Client: The target is a DUF4363 family protein from Ammoniphilus sp. CFH 90114: MLLVSCVNPFKVPMTEQQDIKSWILKAEKEISKDNWREAQKIGNELSDGWGSIRKRISLNASSDEMTQMDIAIEQFKVYVKEEDKTVALAEVERLKQLWQTLASL

The starting nanobody, numbered sequentially like the target, is: QVQLVESGGGLVQPGGSLRLSCAASGFTFSEYYMNWYRQVPGQGLEWVTSITPNGKAYYADSVKGRFTVSRDNPKSTVSLQMNSLKPEDTGVYYCMAFTSRGGVTYHWGQGTQVTVSS

This is the structural model for those sequences.
Amino acid sequence: MLLVSCVNPFKVPMTEQQDIKSWILKAEKEISKDNWREAQKIGNELSDGWGSIRKRISLNASSDEMTQMDIAIEQFKVYVKEEDKTVALAEVERLKQLWQTLASL
Amino acid sequence: QVQLVESGGGLVQPGGSLRLSCAASGFTFSEYYMNWYRQVPGQGLEWVTSITPNGKAYYADSVKGRFTVSRDNPKSTVSLQMNSLKPEDTGVYYCMAFTSRGGVTYHWGQGTQVTVSS
Repeated sequence: MLLVSCVNPFKVPMTEQQDIKSWILKAEKEISKDNWREAQKIGNELSDGWGSIRKRISLNASSDEMTQMDIAIEQFKVYVKEEDKTVALAEVERLKQLWQTLASL
Repeated sequence: QVQLVESGGGLVQPGGSLRLSCAASGFTFSEYYMNWYRQVPGQGLEWVTSITPNGKAYYADSVKGRFTVSRDNPKSTVSLQMNSLKPEDTGVYYCMAFTSRGGVTYHWGQGTQVTVSS
């Protein structure tokens, strides 16, 4: 019985998980449309949102997993600032993969 | 001037191994994250692996356990040991140096072809 799921202080709430996932998906859409100003805004939202849940995620994730997400967001923001569509889209796919792992913890 | 030169690509049978090398010059290598990306035929660019200035390595799920990235900062080289190669690993592998320090940048190599074919 998973009654514990109602009182797990270390599990990130679904609404915050959906925010990060939706920003990654929106980034892909906006980059594909060459909406670089919006993509930069999303990069900041990802950075802020990740920062707000990072400590809770770290209770169940290794330091390696945490650092990998930090680096990926940093690289994403640089690629978007440079308006480099090809590598920015590659980084979106990397972010999707990393988040899928981190969200399952 | 910045230069990244990949080598070690070639044709290999499934299950085989290759070791790629990337020689860097024209920048402070020890301050850069080093990355491998690959261009798979008919698909977009795919991140494969990254290694931090201090040698901490990260891998895409598709290569984890089979590929090992390493760096030699005194020699300004990064290497990618690829074991248990599969046909889906076929592509052009690019070395890329990344830093956010000092205002930019990232630099690409020219790429080296890896073909995994029976």

Consultant: All the structures and binding effects I describe come from prediction, not from laboratory measurement.

Client: In the first trial, does Tyr33→Phe + Asn35→Tyr weaken or strengthen the binder's predicted grip?

Consultant: It weakens it sharply. In CDR1, Tyr33 rests against the target's Ile71, while Asn35 grazes its Gln75. The variant has no reliable pose, so the cause is uncertain, but a ring at 35 may need more room than is available.

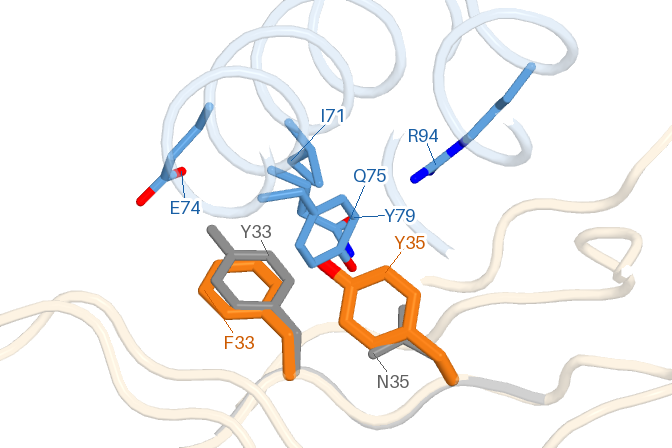
Tyr33→Phe + Asn35→Tyr overlaid on the earlier pose, with old side chains gray, new ones orange and target residues, including Ile71 and Gln75, blue. Here and below, any dashes link polar atoms that lie close in one sampled model; only those that persist from model to model count as bonds in the text.

Client: What's the likely effect of Tyr58→Glu + Ser100→Gly?

Consultant: A large predicted loss, with no dependable pose. Tyr58 in CDR2 lies against the target's Asp64 and Gln68, so glutamate could bring like charges together. Glycine also removes the hydroxyl from Ser100 in CDR3, which hydrogen-bonds to the target's Glu74.

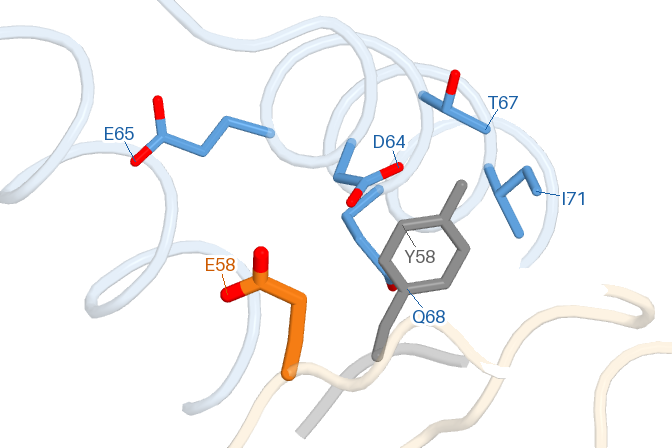
Tyr58→Glu near the target's Asp64, Glu65 and Gln68.

Client: Does the Tyr58→Gln + Met96→Trp variant lose predicted affinity?

Consultant: Yes, a great deal. The binder shifts: position 58 keeps the target's Gln68 but trades Asp64 for Leu98, and position 96 in CDR3 leaves Tyr79 for Val87. The binder's Phe98 loses Tyr79 too. Tryptophan may be too bulky there, and the contacts gained elsewhere apparently cannot compensate.

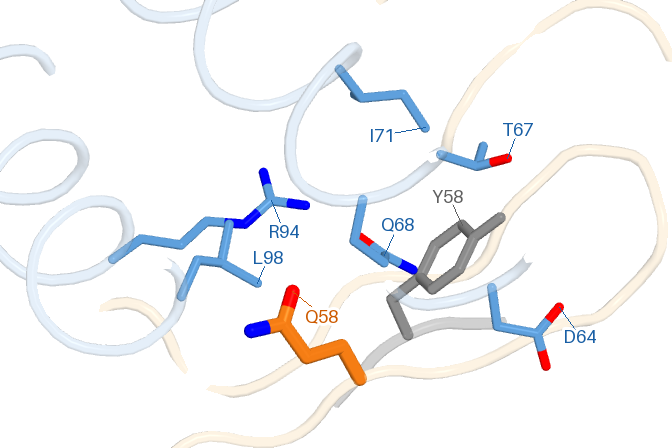
Tyr58→Gln with the target's Asp64, Gln68 and Leu98.

Client: Is the modelled grip tighter or looser with Tyr33→Glu + Tyr106→Phe?

Consultant: Neither, it is essentially unchanged, although the pose is different. Glu33 leaves the target's Ile71 and hydrogen-bonds to Tyr79, close to the like charge of Glu91. In CDR3, Tyr106 lies against the target's Val78, Tyr79 and Glu82 and hydrogen-bonds to Asp84, whereas Phe106 meets Arg94. The starting design remains the running best.

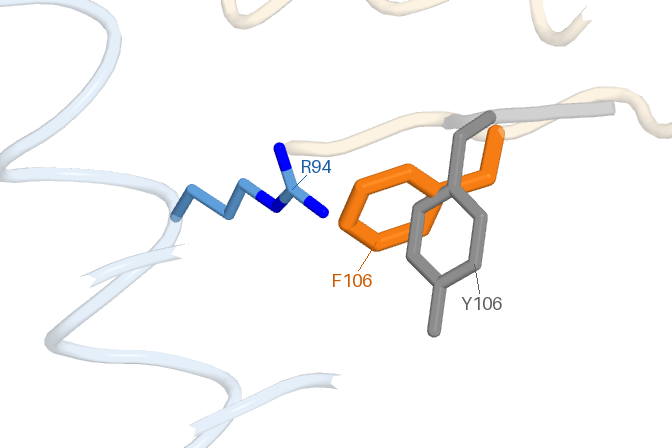
Tyr106→Phe by the target's Arg94, with the old binder overlaid on the new pose.

Client: What should I expect from Ser50→His + Val104→Ile?

Consultant: A steep drop in predicted binding. Ser50 in CDR2 only brushes the target's Gln75 and Arg94, while histidine reaches Ile71 and hydrogen-bonds to Arg94. In CDR3, Ile104 meets the target's Val78, where valine has no steady partner. These added contacts leave the loss unexplained.

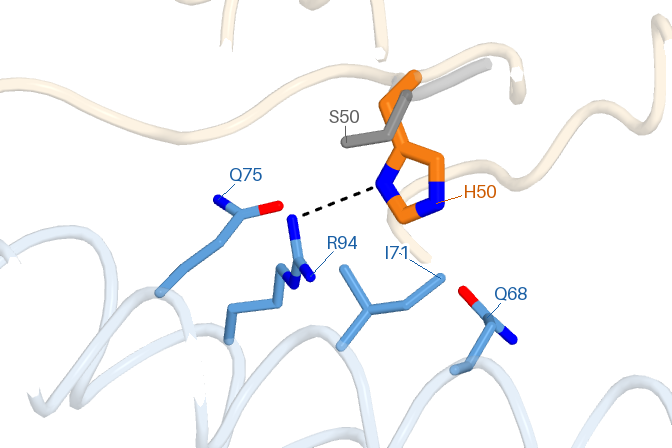
Ser50→His among the target's Ile71, Gln75 and Arg94.

Client: Does Tyr33→Leu + Phe98→Leu cost any predicted affinity?

Consultant: Yes, heavily, and no convincing pose emerges. Tyr33 covers the target's Ile71, and Phe98 in CDR3 spreads across its Glu74, Gln75, Val78 and Tyr79. Leucine is still hydrophobic but may not replace that broad ring, though the paired substitutions prevent a firm attribution.

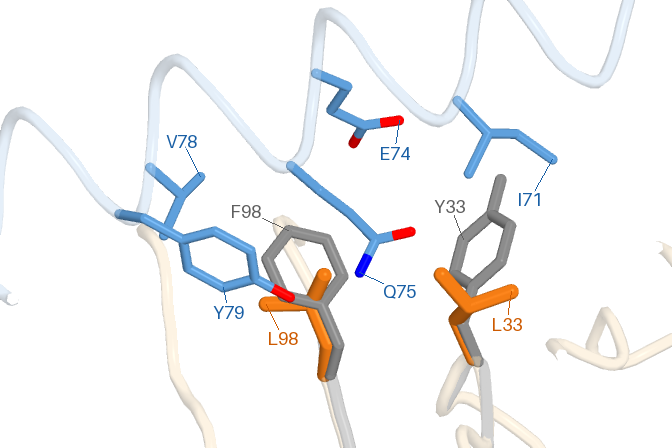
Tyr33→Leu + Phe98→Leu overlaid on the earlier pose, by the target's Ile71, Val78 and Tyr79.

Client: Does Tyr59→Ser + Ser100→Tyr strengthen or weaken the computed grip?

Consultant: It weakens it greatly, leaving the pose unresolved. Tyr59 in CDR2 hardly reaches the target's Gln68, though it may support its own loop. Tyrosine at 100 would put its hydroxyl much farther out, perhaps spoiling serine's hydrogen bond to the target's Glu74.

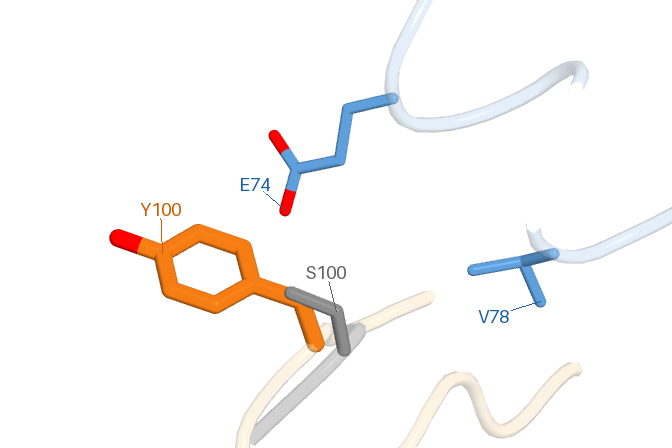
Ser100→Tyr overlaid on the earlier pose, beside the target's Glu74 and Val78.

Client: What's the likely result of Ser50→Leu + Tyr58→Leu?

Consultant: A predicted gain, making this the running best. Leu50 settles against the target's Ile71, a hydrophobic match that serine lacks. Leu58 keeps the target's Asp64 and Gln68 and adds Thr67. The binder's Trp47 also reaches Gln68, and its Lys56 gains hydrogen bonds to the target's Ser63 and Thr67. Both leucines carry forward.

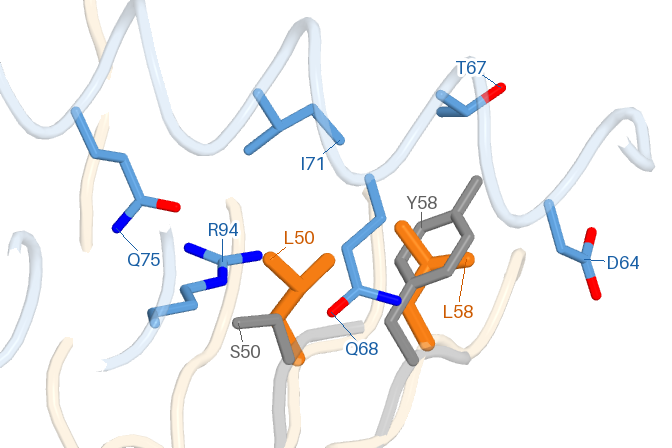
Ser50→Leu + Tyr58→Leu with the target's Asp64, Thr67, Gln68 and Ile71.

Client: Does the Tyr33→Val + Tyr59→Asp variant give up predicted affinity?

Consultant: Yes, it does. Val33 loses the target's Ile71 and only skims Gln75, while Asp59 stays as marginal to Gln68 as tyrosine is. The binder's Tyr37 gains a hydrogen bond to Gln75, but the lost packing, or an extra negative charge near an acidic surface, may outweigh it.

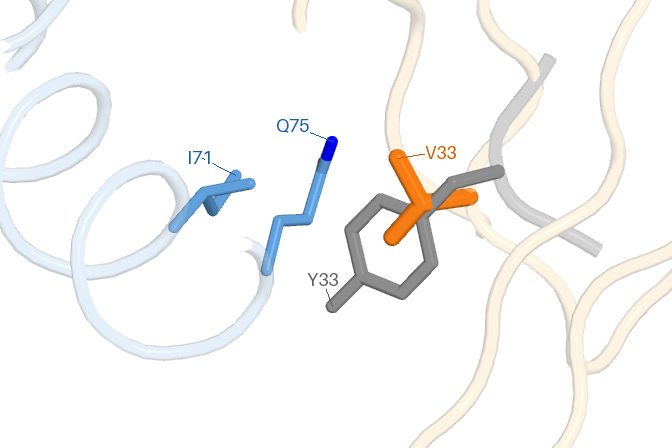
Tyr33→Val near the target's Ile71 and Gln75.

Client: Which way does Leu50→Glu + Phe98→His move the predicted grip?

Consultant: Toward much weaker binding, with no trustworthy pose. Glutamate puts a charge where Leu50 meets the target's Ile71. Histidine offers a smaller, more polar ring where Phe98 covers the target's Gln75, Val78 and Tyr79. Either could undermine the hydrophobic packing.

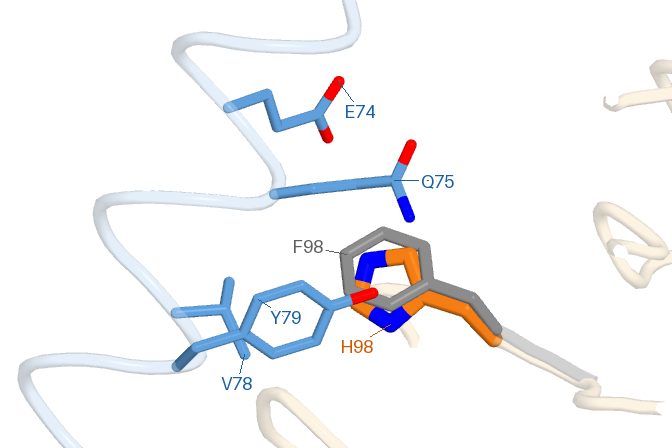
Phe98→His overlaid on the earlier pose, facing the target's Gln75, Val78 and Tyr79.

Client: What effect is likely from Leu50→Met + Ser100→Lys?

Consultant: A large predicted loss, and the binder finds no clear placement. Methionine keeps the hydrophobic character facing the target's Ile71. Ser100 only grazes the target's Glu74 in the running best, and lysine might seem a natural partner for that acid, but nothing shows a salt bridge forming.

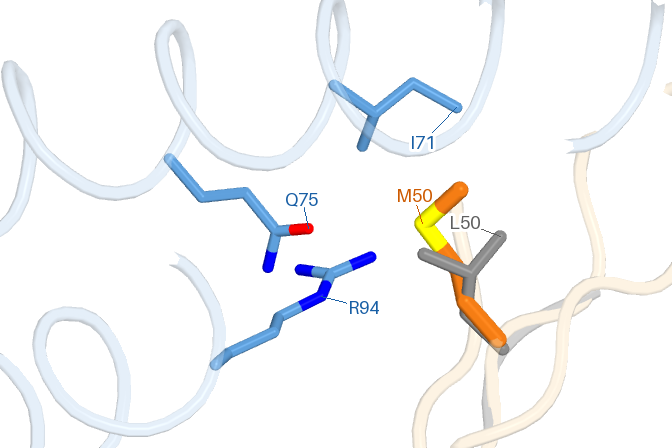
Leu50→Met overlaid on the earlier pose, near the target's Ile71, Gln75 and Arg94.

Client: Does the Tyr33→Asn + Leu58→Gly variant lose predicted affinity?

Consultant: No, it gains affinity and becomes the running best, with both substitutions kept. The contacts hardly explain why. Asn33 only brushes the target's Ile71, and Gly58 gives up Asp64 and Thr67, just grazing Gln68. The binder's Trp47 loses Gln68, and its Lys56 loses a salt bridge to Asp64, although its Asp61 gains a backbone hydrogen bond to the target's Gln97. Less bulk may let the binder seat more comfortably.

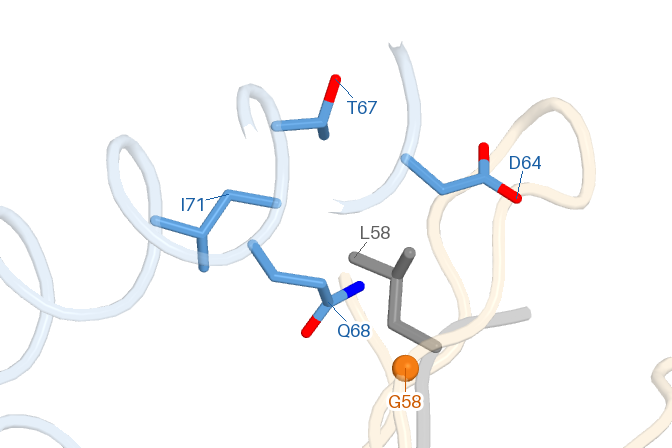
Leu58→Gly beside the target's Asp64, Thr67 and Gln68.

Client: Is the modelled grip stronger or weaker with Asn35→Gln + Gly58→Arg?

Consultant: Far weaker, and the pose is uncertain. Asn35 now hydrogen-bonds to the target's Gln75, and glutamine's extra carbon could misplace the amide. Arginine also adds a long, charged chain where glycine sits near the target's Gln68.

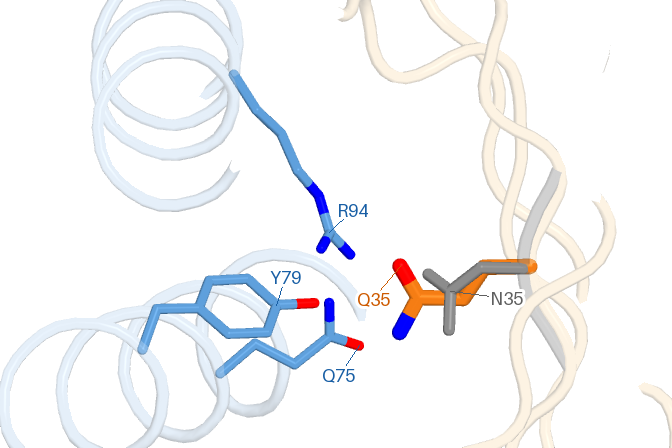
Asn35→Gln overlaid on the earlier pose, by the target's Gln75, Tyr79 and Arg94.

Client: What's the likely effect of Asn35→Met + Gly58→Gln?

Consultant: A severe predicted loss, without a credible pose. Methionine lacks the amide that bonds to the target's Gln75, and position 58 grows beside its Gln68. Every larger residue so far at 35 accompanies a loss, which suggests tight space, though none is tested alone.

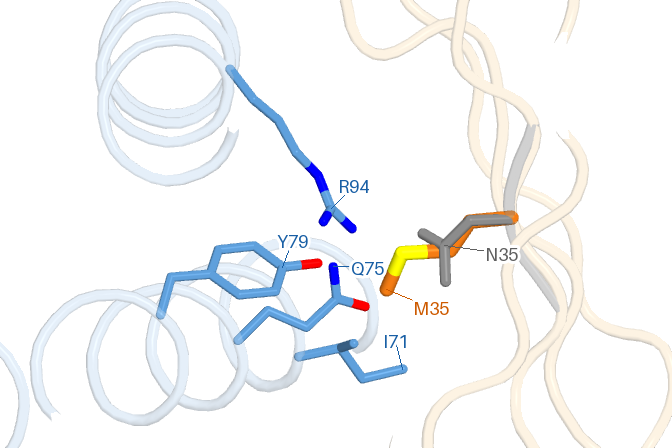
Asn35→Met overlaid on the earlier pose, near the target's Ile71, Gln75 and Tyr79.

Client: Does predicted affinity fall with Leu50→Met + Ala57→Ile?

Consultant: No, it rises, and both substitutions pass into the new running best. Met50 rests on the target's Ile71 as leucine does, and Ile57 in CDR2, like alanine, only skirts its Asp64 and Gln68. The partners are unchanged, so a subtler fit may be responsible. Methionine's presence here casts suspicion on Lys100 in the earlier pairing, although the background differs.

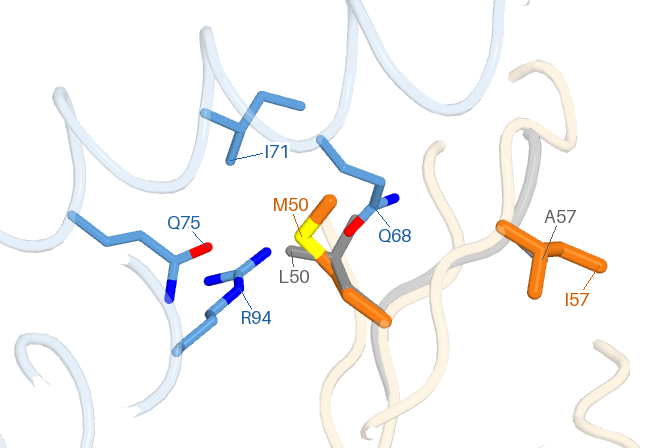
Leu50→Met + Ala57→Ile with the target's Gln68 and Ile71.

Client: Does Ser100→Phe + Tyr106→Phe loosen or tighten the computed grip?

Consultant: It loosens it greatly. Both binder positions lose a hydroxyl. Phe100 touches the target's Glu74 without serine's hydrogen bond, and Phe106 keeps Val78 and Glu82 but loses Tyr79 and the bond to Asp84. The binder's Asn33 and Tyr37 lose contacts too. Those hydroxyls plausibly help anchor this pose.

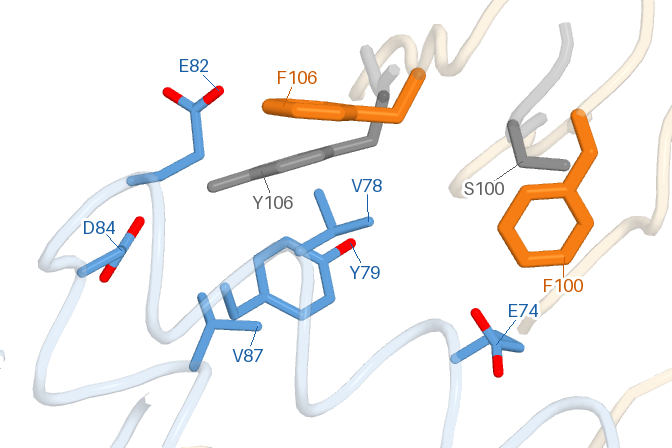
Ser100→Phe + Tyr106→Phe with the target's Glu74, Val78, Tyr79, Glu82 and Asp84.

Client: What is Met50→Ser + Gly58→Tyr likely to do?

Consultant: Reduce predicted binding sharply. The binder shifts, with Ser50 leaving the target's Ile71 to hydrogen-bond to Gln75 and Tyr79. Tyr58 moves from near the target's Gln68 to Val78, Tyr79 and Glu82, and bonds to Asp84. Both are starting residues, so their fit seems to depend on the binder's other substitutions.

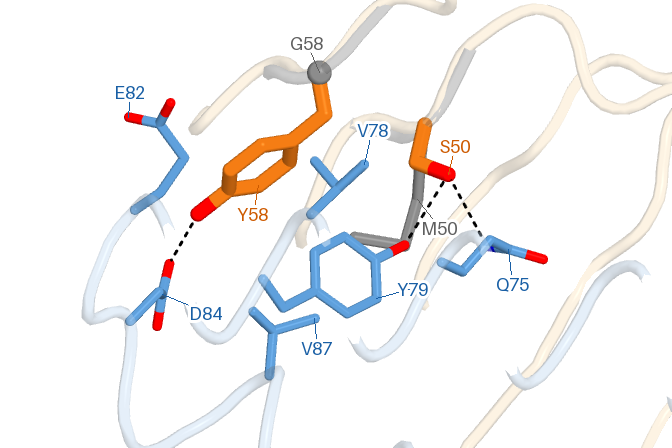
Met50→Ser + Gly58→Tyr by the target's Gln75, Tyr79 and Asp84, with the old binder overlaid on the new pose.

Client: Does the Thr52→Lys + Gly58→Pro variant lose predicted affinity?

Consultant: Yes, by a wide margin, and it adopts another pose. Thr52 in CDR2 lightly touches the target's Thr67 and Ile71, whereas Lys52 forms a salt bridge with Asp84. Position 58 moves from the target's Gln68 to Glu82. Proline may constrain the backbone, or lysine may favor the other site.

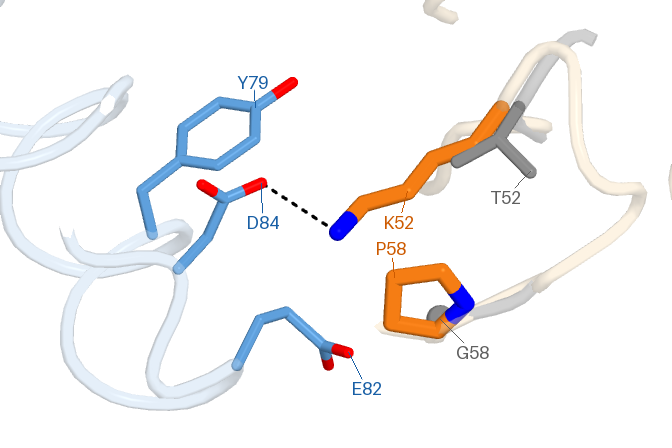
Thr52→Lys + Gly58→Pro by the target's Glu82 and Asp84, with the old binder overlaid on the new pose.

Client: Which design is best overall?

Consultant: The one with Tyr33→Asn + Ser50→Met + Ala57→Ile + Tyr58→Gly. It is predicted to bind far better than the start, with a confidently modelled interface.

Its sequence is: QVQLVESGGGLVQPGGSLRLSCAASGFTFSEYNMNWYRQVPGQGLEWVTMITPNGKIGYADSVKGRFTVSRDNPKSTVSLQMNSLKPEDTGVYYCMAFTSRGGVTYHWGQGTQVTVSS

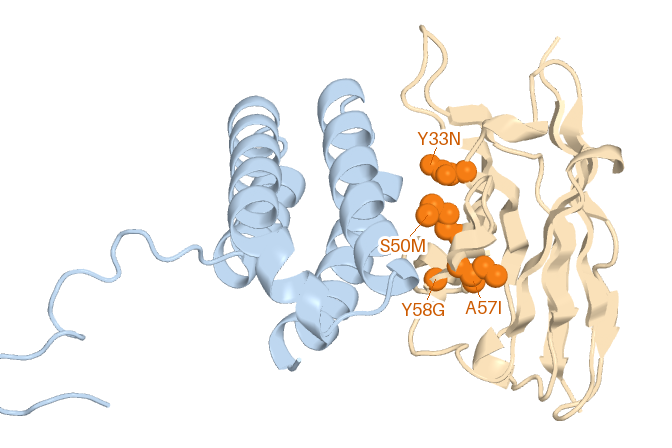
The final complex, with the target pale blue, the binder pale orange and side chains that differ from the start as orange spheres.

Client: What does this target want from a binder?

Consultant: The predictions favor hydrophobic cover of its helical face, with well-placed hydrogen bonds. In CDR3, that means Met96 on the target's Tyr79, the Phe98 ring across Glu74, Gln75, Val78 and Tyr79, and hydroxyls at 100 and 106 for Glu74 and Asp84.

The framework matters too. The binder's Tyr37 bonds to the target's Gln75 and Tyr79, Leu45 and Trp108 meet Val87, Trp47 lies on Arg94, and Asp61 holds Gln97.

In CDR1 and CDR2, the predictions favor leucine or methionine at 50 against the target's Ile71, Lys56 along its Ser63, Asp64 and Thr67, and compact asparagines at 33 and 35. Glycine at 58 and isoleucine at 57 belong to the best combination despite little contact.

They disfavor enlarging 35 or 96, replacing Phe98 or Ser100, and putting polar side chains at 50 or charged ones at 58. Because every trial pairs two substitutions, these preferences are inferences, and extra contacts alone do not guarantee better predicted binding.